A protein surface that mixes exposed leucines and a phenylalanine with charged and polar groups poses a chemical problem: a binder must cover the oily parts without leaving the polar ones stripped of water and unpaired. Here that surface belongs to a Microbacterium DNA-binding transcriptional regulator with an XRE-family helix-turn-helix domain, and the binder is a nanobody.

Target sequence: MWSRLEAQQFGARVRQLRTQSDLTQEQLAQLVGLTQNHVQLLEAGRNSSKADGPASNPRMTTVYRIADAFGLTPHDLLPAGSATPEE

Starting nanobody: QVQLVESGGGLVQAGGTLKLSCAASGSISTLAAMAWYRQAPGKQRELVASIFNRGGTIYADSVKGRFTISKDNAENTLYLRMNSLKPEDTAVYYCKALFLEGGPLVDYWGQGTQVTVSS

Predicted structure:
């Protein structure tokens, strides 16, 4: 199940990939073809700046775009258990 | 275990050209990115340029248009061609590789190669 926890774990994984590459959010956005604000929200696990908004729910095209830039697969970025049912 | 070996450093006159190489050996894990860093005396190590597995590149503003990062995937070798060198480019240059090793992202660093640009 994709929830706030999965959104936060995915965001942390993206942040790890960026920071270990010593990229700013703008530089990662340029590399993967997103906006800086989009990267910021993904890393925070948020869908928008709206206070009542749900957690981020990245499109598979976004996940593929990020993974592909690094020669990784979506599996390498997605939270553990993404291929198996949660609880 | 990955080993990174830099070469190609040396003394060069301002305006000159050098080509650095970094040979990677050991691991067959997924290589996500490689990069060049530099550390001048009394300064913190800084990113010079990165190249990502699918060919994307990022450069520090101070080197854009003068330096070119490239990678030979068949030889697992990273290059940095440095043109129009300036005295402020004087530093120890380090190669870094970022690997995905089963789940963790792991950094490997070379020993560094000295570049000295005389005025």
């Amino acid at each position: 199940m994709w929830s706030r926890l999965e959104a936060q774990q995915f965001g942390a994984r993206v942040r790890q990939l960026r920071t270990q590459s010593d990229l700013t959010q703008e530089q990662l956005a340029q590399l993967v073809g997103l906006t800086q604000n989009h990267v910021q929200l993904l890393e925070a696990g948020r869908n928008s700046s709206k206070a009542d908004g749900p957690a981020s729910n990245p499109r598979m095209t976004t996940v593929y775009r990020i993974a592909d830039a690094f020669g990784l697969t979506p599996h390498d970025l997605l939270p553990a258990g993404s291929a198996t049912p949660e609880e | 275990q990955v080993q990174l070996v830099e070469s190609g450093g040396g003394l060069v006159q301002a305006g000159g050209t050098l080509k650095l190489s970094c040979a990677a050996s050991g691991s067959i894990s997924t290589l996500a990115a490689m990069a060049w860093y530099r550390q001048a005396p009394g300064k913190q190590r800084e990113l010079v340029a990165s190249i990502f597995n699918r060919g994307g590149t990022i450069y520090a503003d101070s080197v854009k248009g003068r330096f070119t990062i490239s990678k030979d995937n068949a030889e697992n070798t990273l290059y940095l061609r440095m043109n129009s060198l300036k005295p402020e480019d004087t530093a120890v240059y380090y190669c870094k590789a970022l690997f995905l090793e089963g789940g963790p992202l792991v950094d490997y660093w070379g020993q560094g190669t000295q570049v000295t640009v005389s005025s």

Every structure and binding effect described here is predicted by computation rather than measured. Residues are numbered sequentially along each chain, not by an antibody scheme. Each variant is made from, and compared with, the best design so far, called the reference.

Problem 1. What does G103R/L105F in CDR3 do to the starting design?

Solution. The calculation favors it, and it becomes the reference. R103 keeps glycine's backbone hydrogen bond to target R13, packs against target R13 and A80, and hydrogen-bonds to the target backbone at H75 and L78. F105 retains leucine's contacts with target R13, Q16, L17 and Q20 and adds L72. These gains probably outweigh placing arginine near arginine, though neither substitution can be credited alone.

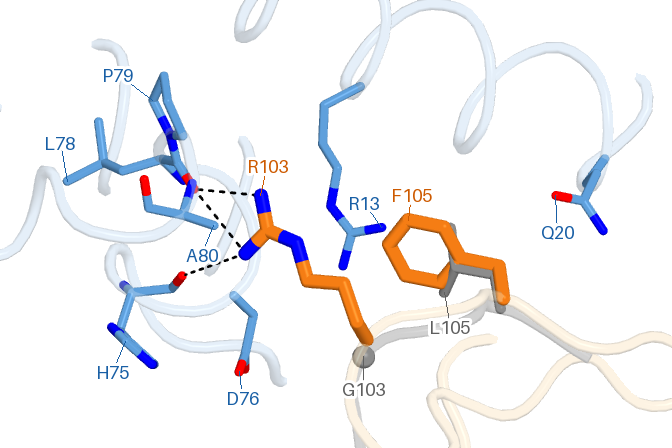
G103R/L105F, with old side chains gray, new ones orange, and target residues, including R13, Q20, H75 and L78, blue. The close-ups each come from a single predicted structure, whose polar contacts are dashed; the text counts only contacts that most of the models share.

Problem 2. How does R54G in CDR2 fare?

Solution. It is favored and carried forward. Arginine's packing against target D68, A69 and G71 disappears, while the backbone-to-backbone hydrogen bond with A69 survives. Lost contacts do not explain a gain; perhaps glycine lets the loop make that bond with less strain.

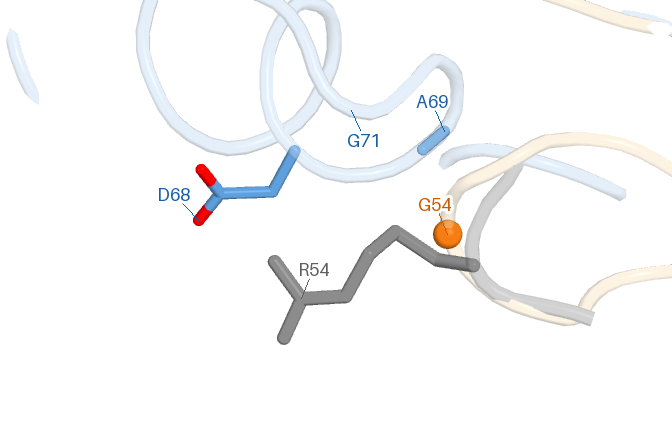
R54G beside target D68, A69 and G71.

Problem 3. What follows from S50L in CDR2?

Solution. The calculation strongly disfavors it. Serine only grazes target S21, whereas leucine packs against S21 and L23. Meanwhile, binder F52 loses target S21 and binder I58 loses target L23, suggesting that leucine crowds its neighbors out.

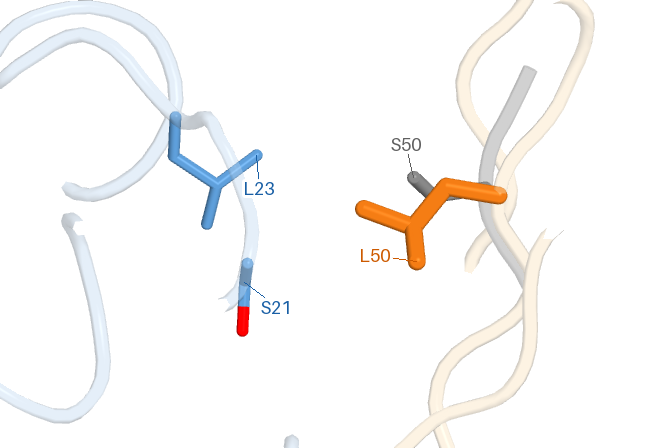
S50L with target S21 and L23.

Problem 4. How does G54F/F105E compare with the reference?

Solution. This variant is strongly disfavored. F54 touches target D68 and G71 but forfeits the backbone bond with A69. E105 holds none of phenylalanine's contacts, and binder R103 loses its hydrogen bonds to target R13 and L78. A carboxylate probably suits the target's L17 and L72 poorly, although either substitution could be responsible.

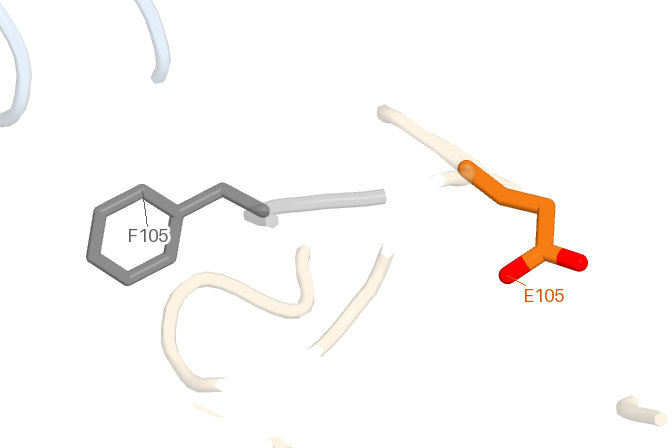
F105E, with the old binder overlaid on the new pose and no target residue near enough to draw.

Problem 5. What is the effect of A32P in CDR1?

Solution. The calculation is essentially indifferent, so alanine stays. Proline keeps the contact with target F70 and adds L72, but binder L100 loses that same leucine and binder F52 loses target S21. Gain and loss may cancel.

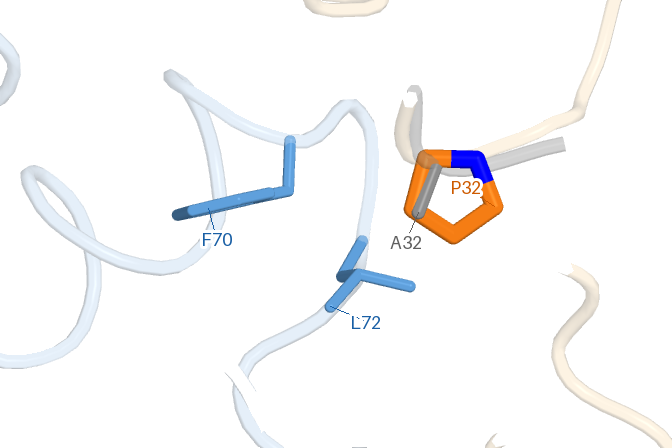
A32P with target F70 and L72.

Problem 6. Where does L100V in CDR3 leave the design?

Solution. It comes out about level, and the reference stands. The shorter valine still reaches target L72 but no longer D76, and binder F105 loses target L72. Those particular lost contacts appear to matter little.

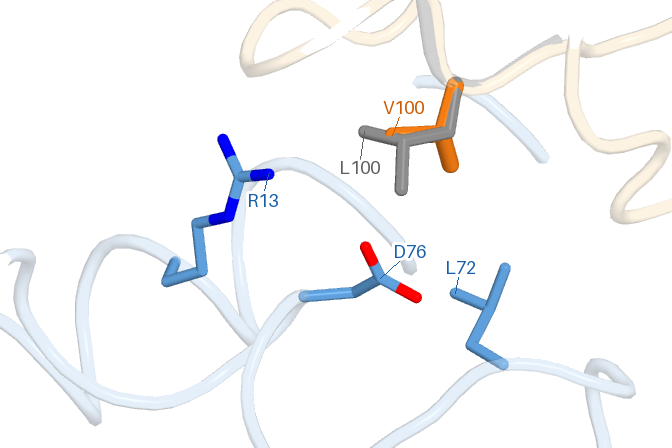
L100V with target R13, L72 and D76.

Problem 7. What does the calculation make of R103L/F105E?

Solution. It disfavors the pair by a wide margin. L103 gives up the hydrogen bonds to target R13 and L78 and merely brushes Q20, while E105 again finds no lasting contact. Glutamate is common to this variant and variant 4, which casts suspicion on it without isolating it.

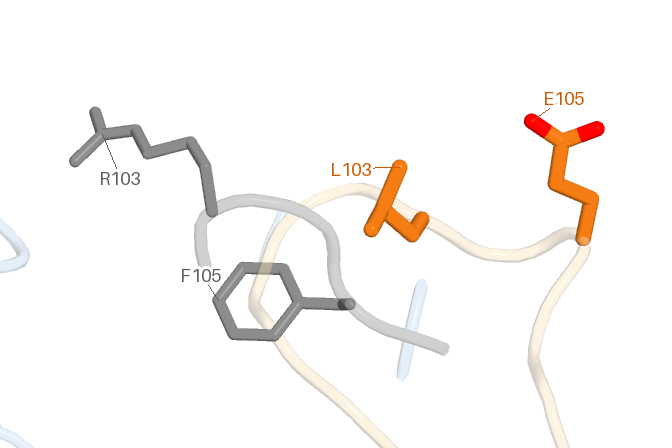
R103L/F105E, with the old binder overlaid on the new pose and no target residue close enough to show.

Problem 8. How does I28L/A32L in CDR1 turn out?

Solution. Favored by the calculation, it becomes the reference. Binder L32 extends alanine's contact with target F70 to L72, which binder F105 relinquishes. Binder position 28 has no stable target contact before or after. Better coverage of the hydrophobic patch by L32 is a plausible reason, but an indirect effect of L28 cannot be excluded.

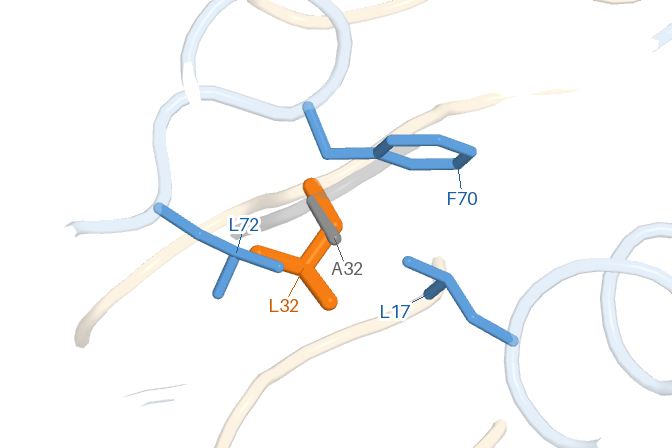
A32L with target L17, F70 and L72.

Problem 9. What happens with G54I/Y59K in CDR2?

Solution. The pair is heavily disfavored. I54 rests against target A69 but loses the backbone bond to it, and K59 drops tyrosine's faint contact with target Q27. A beta-branched residue may resist the loop shape that glycine allows, though lysine's share is unknown.

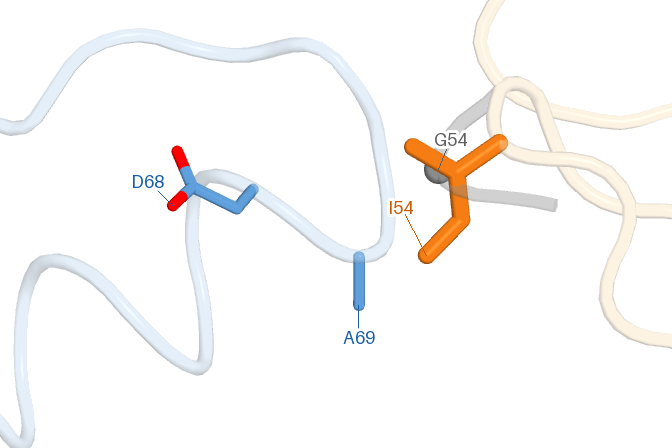
G54I beside target D68 and A69.

Problem 10. How does L32V/G56F compare?

Solution. The calculation disfavors it. V32 keeps target F70 but falls short of L72. F56 packs against target L31, which glycine hardly reached, while binder F52 loses that leucine and binder G54 loses its bond to target A69. Either the shorter reach in CDR1 or crowding in CDR2 could account for this.

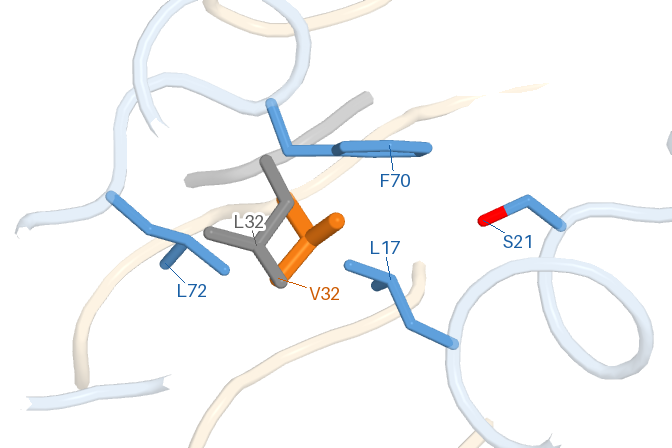
L32V with target L17, S21, F70 and L72.

Problem 11. What results from F52Y/L100N?

Solution. This variant is strongly disfavored. Y52 retains target L23, L31 and F70 but loses S21, and N100 retains target L72 but loses D76. Binder L32 also comes off target F70. Both substitutions bring polar groups to oily surfaces without new hydrogen bonds to the target, so the cost of shedding water is a likely explanation.

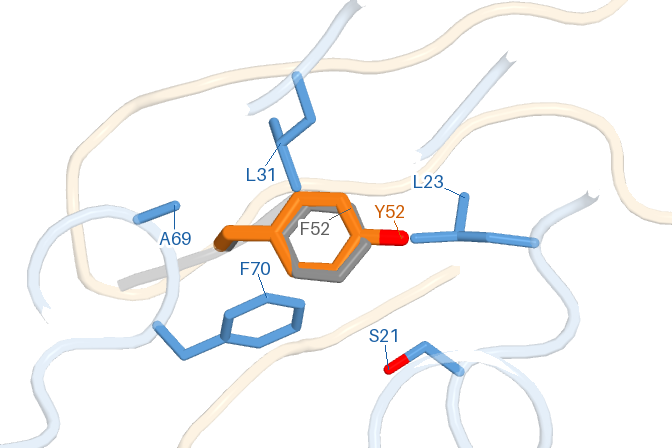
F52Y among target S21, L23, L31 and F70.

Problem 12. What is predicted for L98Y/D107V in CDR3?

Solution. The calculation weighs heavily against it. In the reference, binder L98 and D107 both lie against target Q20. The variant cannot be placed reliably on the target, so its contacts offer no explanation.

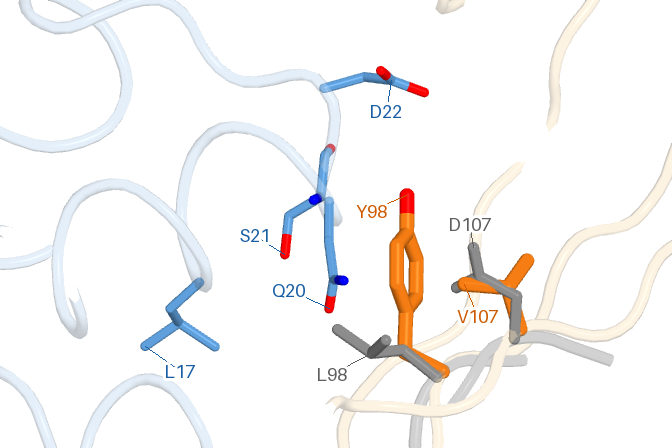
L98Y/D107V with target L17, Q20, S21 and D22.

Problem 13. What does F105Y, an added hydroxyl in CDR3, do?

Solution. It is strongly disfavored. Tyrosine keeps target Q16, L17 and the backbone bond to Q20, but its packing shifts from R13 to Q20. Binder R103 loses its hydrogen bonds to target R13 and L78, and binder L32 loses target F70. The hydroxyl seems hard to accommodate here, moving the ring and unsettling the loop.

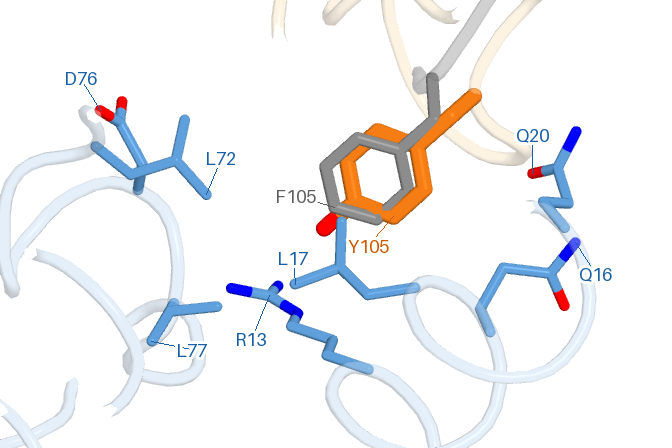
F105Y among target residues including R13, Q16, L17 and Q20.

Problem 14. How does G56D in CDR2 fare?

Solution. The calculation disfavors it sharply. Where glycine only skims target L31, aspartate presses against it, and binder F52 loses target S21. A charge set against leucine, with no compensating partner, is probably costly.

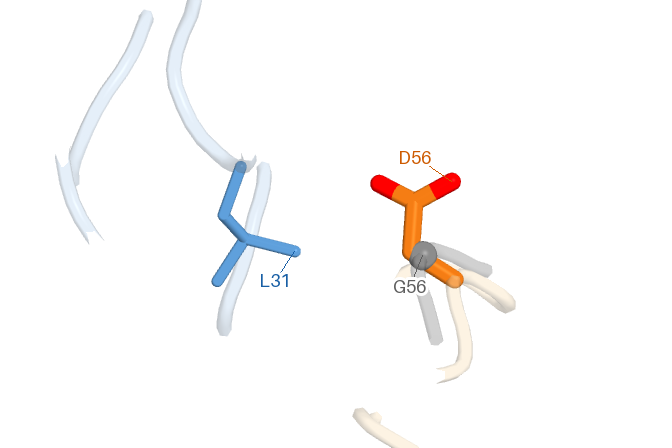
G56D beside target L31.

Problem 15. What comes of F52W in CDR2?

Solution. It is disfavored. Tryptophan keeps target S21, L23, L31 and F70 and adds L17, but binder L32 loses target F70 and binder G54 loses its bond to target A69. The larger ring apparently gains surface at its neighbors' expense.

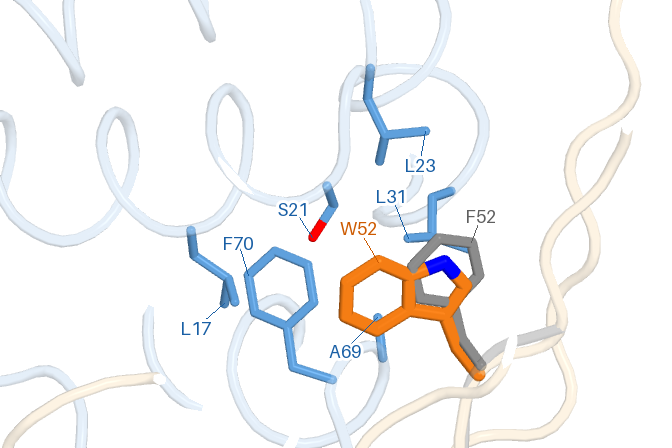
F52W among target L17, S21, L23, L31, A69 and F70.

Problem 16. What is the outcome of L32N/F105L?

Solution. The pair is disfavored by the calculation. N32 trades packing against target F70 and L72 for a hydrogen bond to the F70 backbone. L105 touches target Q16 and Q20 but loses R13, L17 and the hydrogen bond to Q20, while binder R103 loses its bonds to target R13 and L78. Thinner hydrophobic coverage at either position may be the cause.

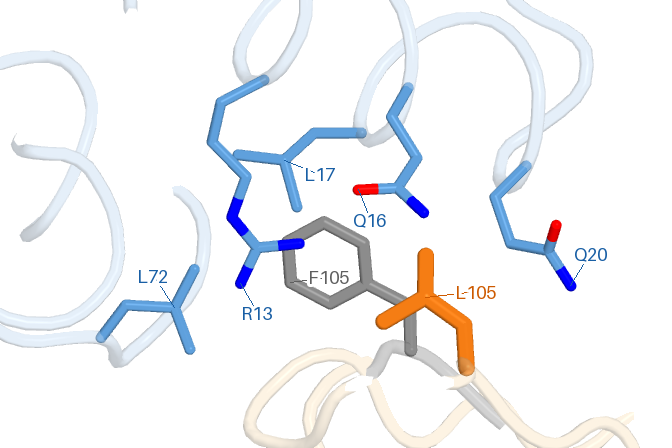
F105L with target R13, Q16, L17, Q20 and L72.

The best design overall is variant 8, carrying I28L/A32L/R54G/G103R/L105F. The calculation strongly favors it over the start and models its interface with confidence.

Final nanobody: QVQLVESGGGLVQAGGTLKLSCAASGSLSTLLAMAWYRQAPGKQRELVASIFNGGGTIYADSVKGRFTISKDNAENTLYLRMNSLKPEDTAVYYCKALFLEGRPFVDYWGQGTQVTVSS

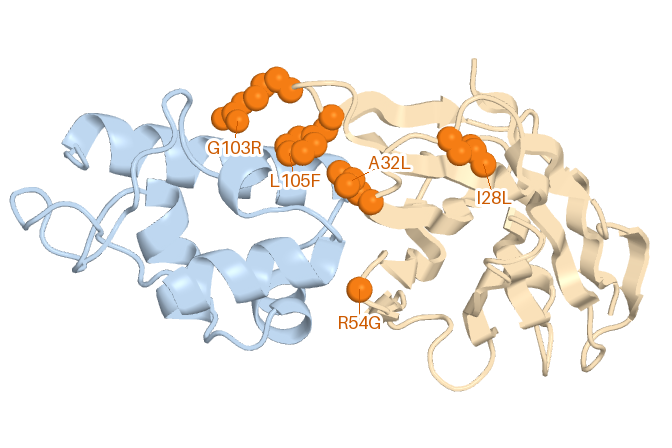
The final complex, with the target pale blue, the binder pale orange, and side chains that differ from the start as orange spheres.

Against this target, the predictions favor nonpolar side chains of well-matched size. Binder F52 covers target L23, L31 and F70; binder L32 covers target F70 and L72; and binder F105 lies along target R13, Q16 and L17. Binder position 100 accepts leucine or valine against target L72.

Around that core, they favor hydrogen bonds, often involving backbone: binder G54 to target A69, binder R103 to target R13 and L78, binder K96 and F105 to target Q20, and binder Y37 to target D22. They also favor keeping the binder's L98 and D107 pair beside target Q20.

Single substitutions argue against leucine at binder position 50, tryptophan at 52, aspartate at 56 and tyrosine at 105. Paired ones suggest, less firmly, avoiding bulky hydrophobic residues at 54 and polar groups at 32, 52, 100 and 105. An added contact is often predicted to bring no benefit when it displaces those its neighbors already make.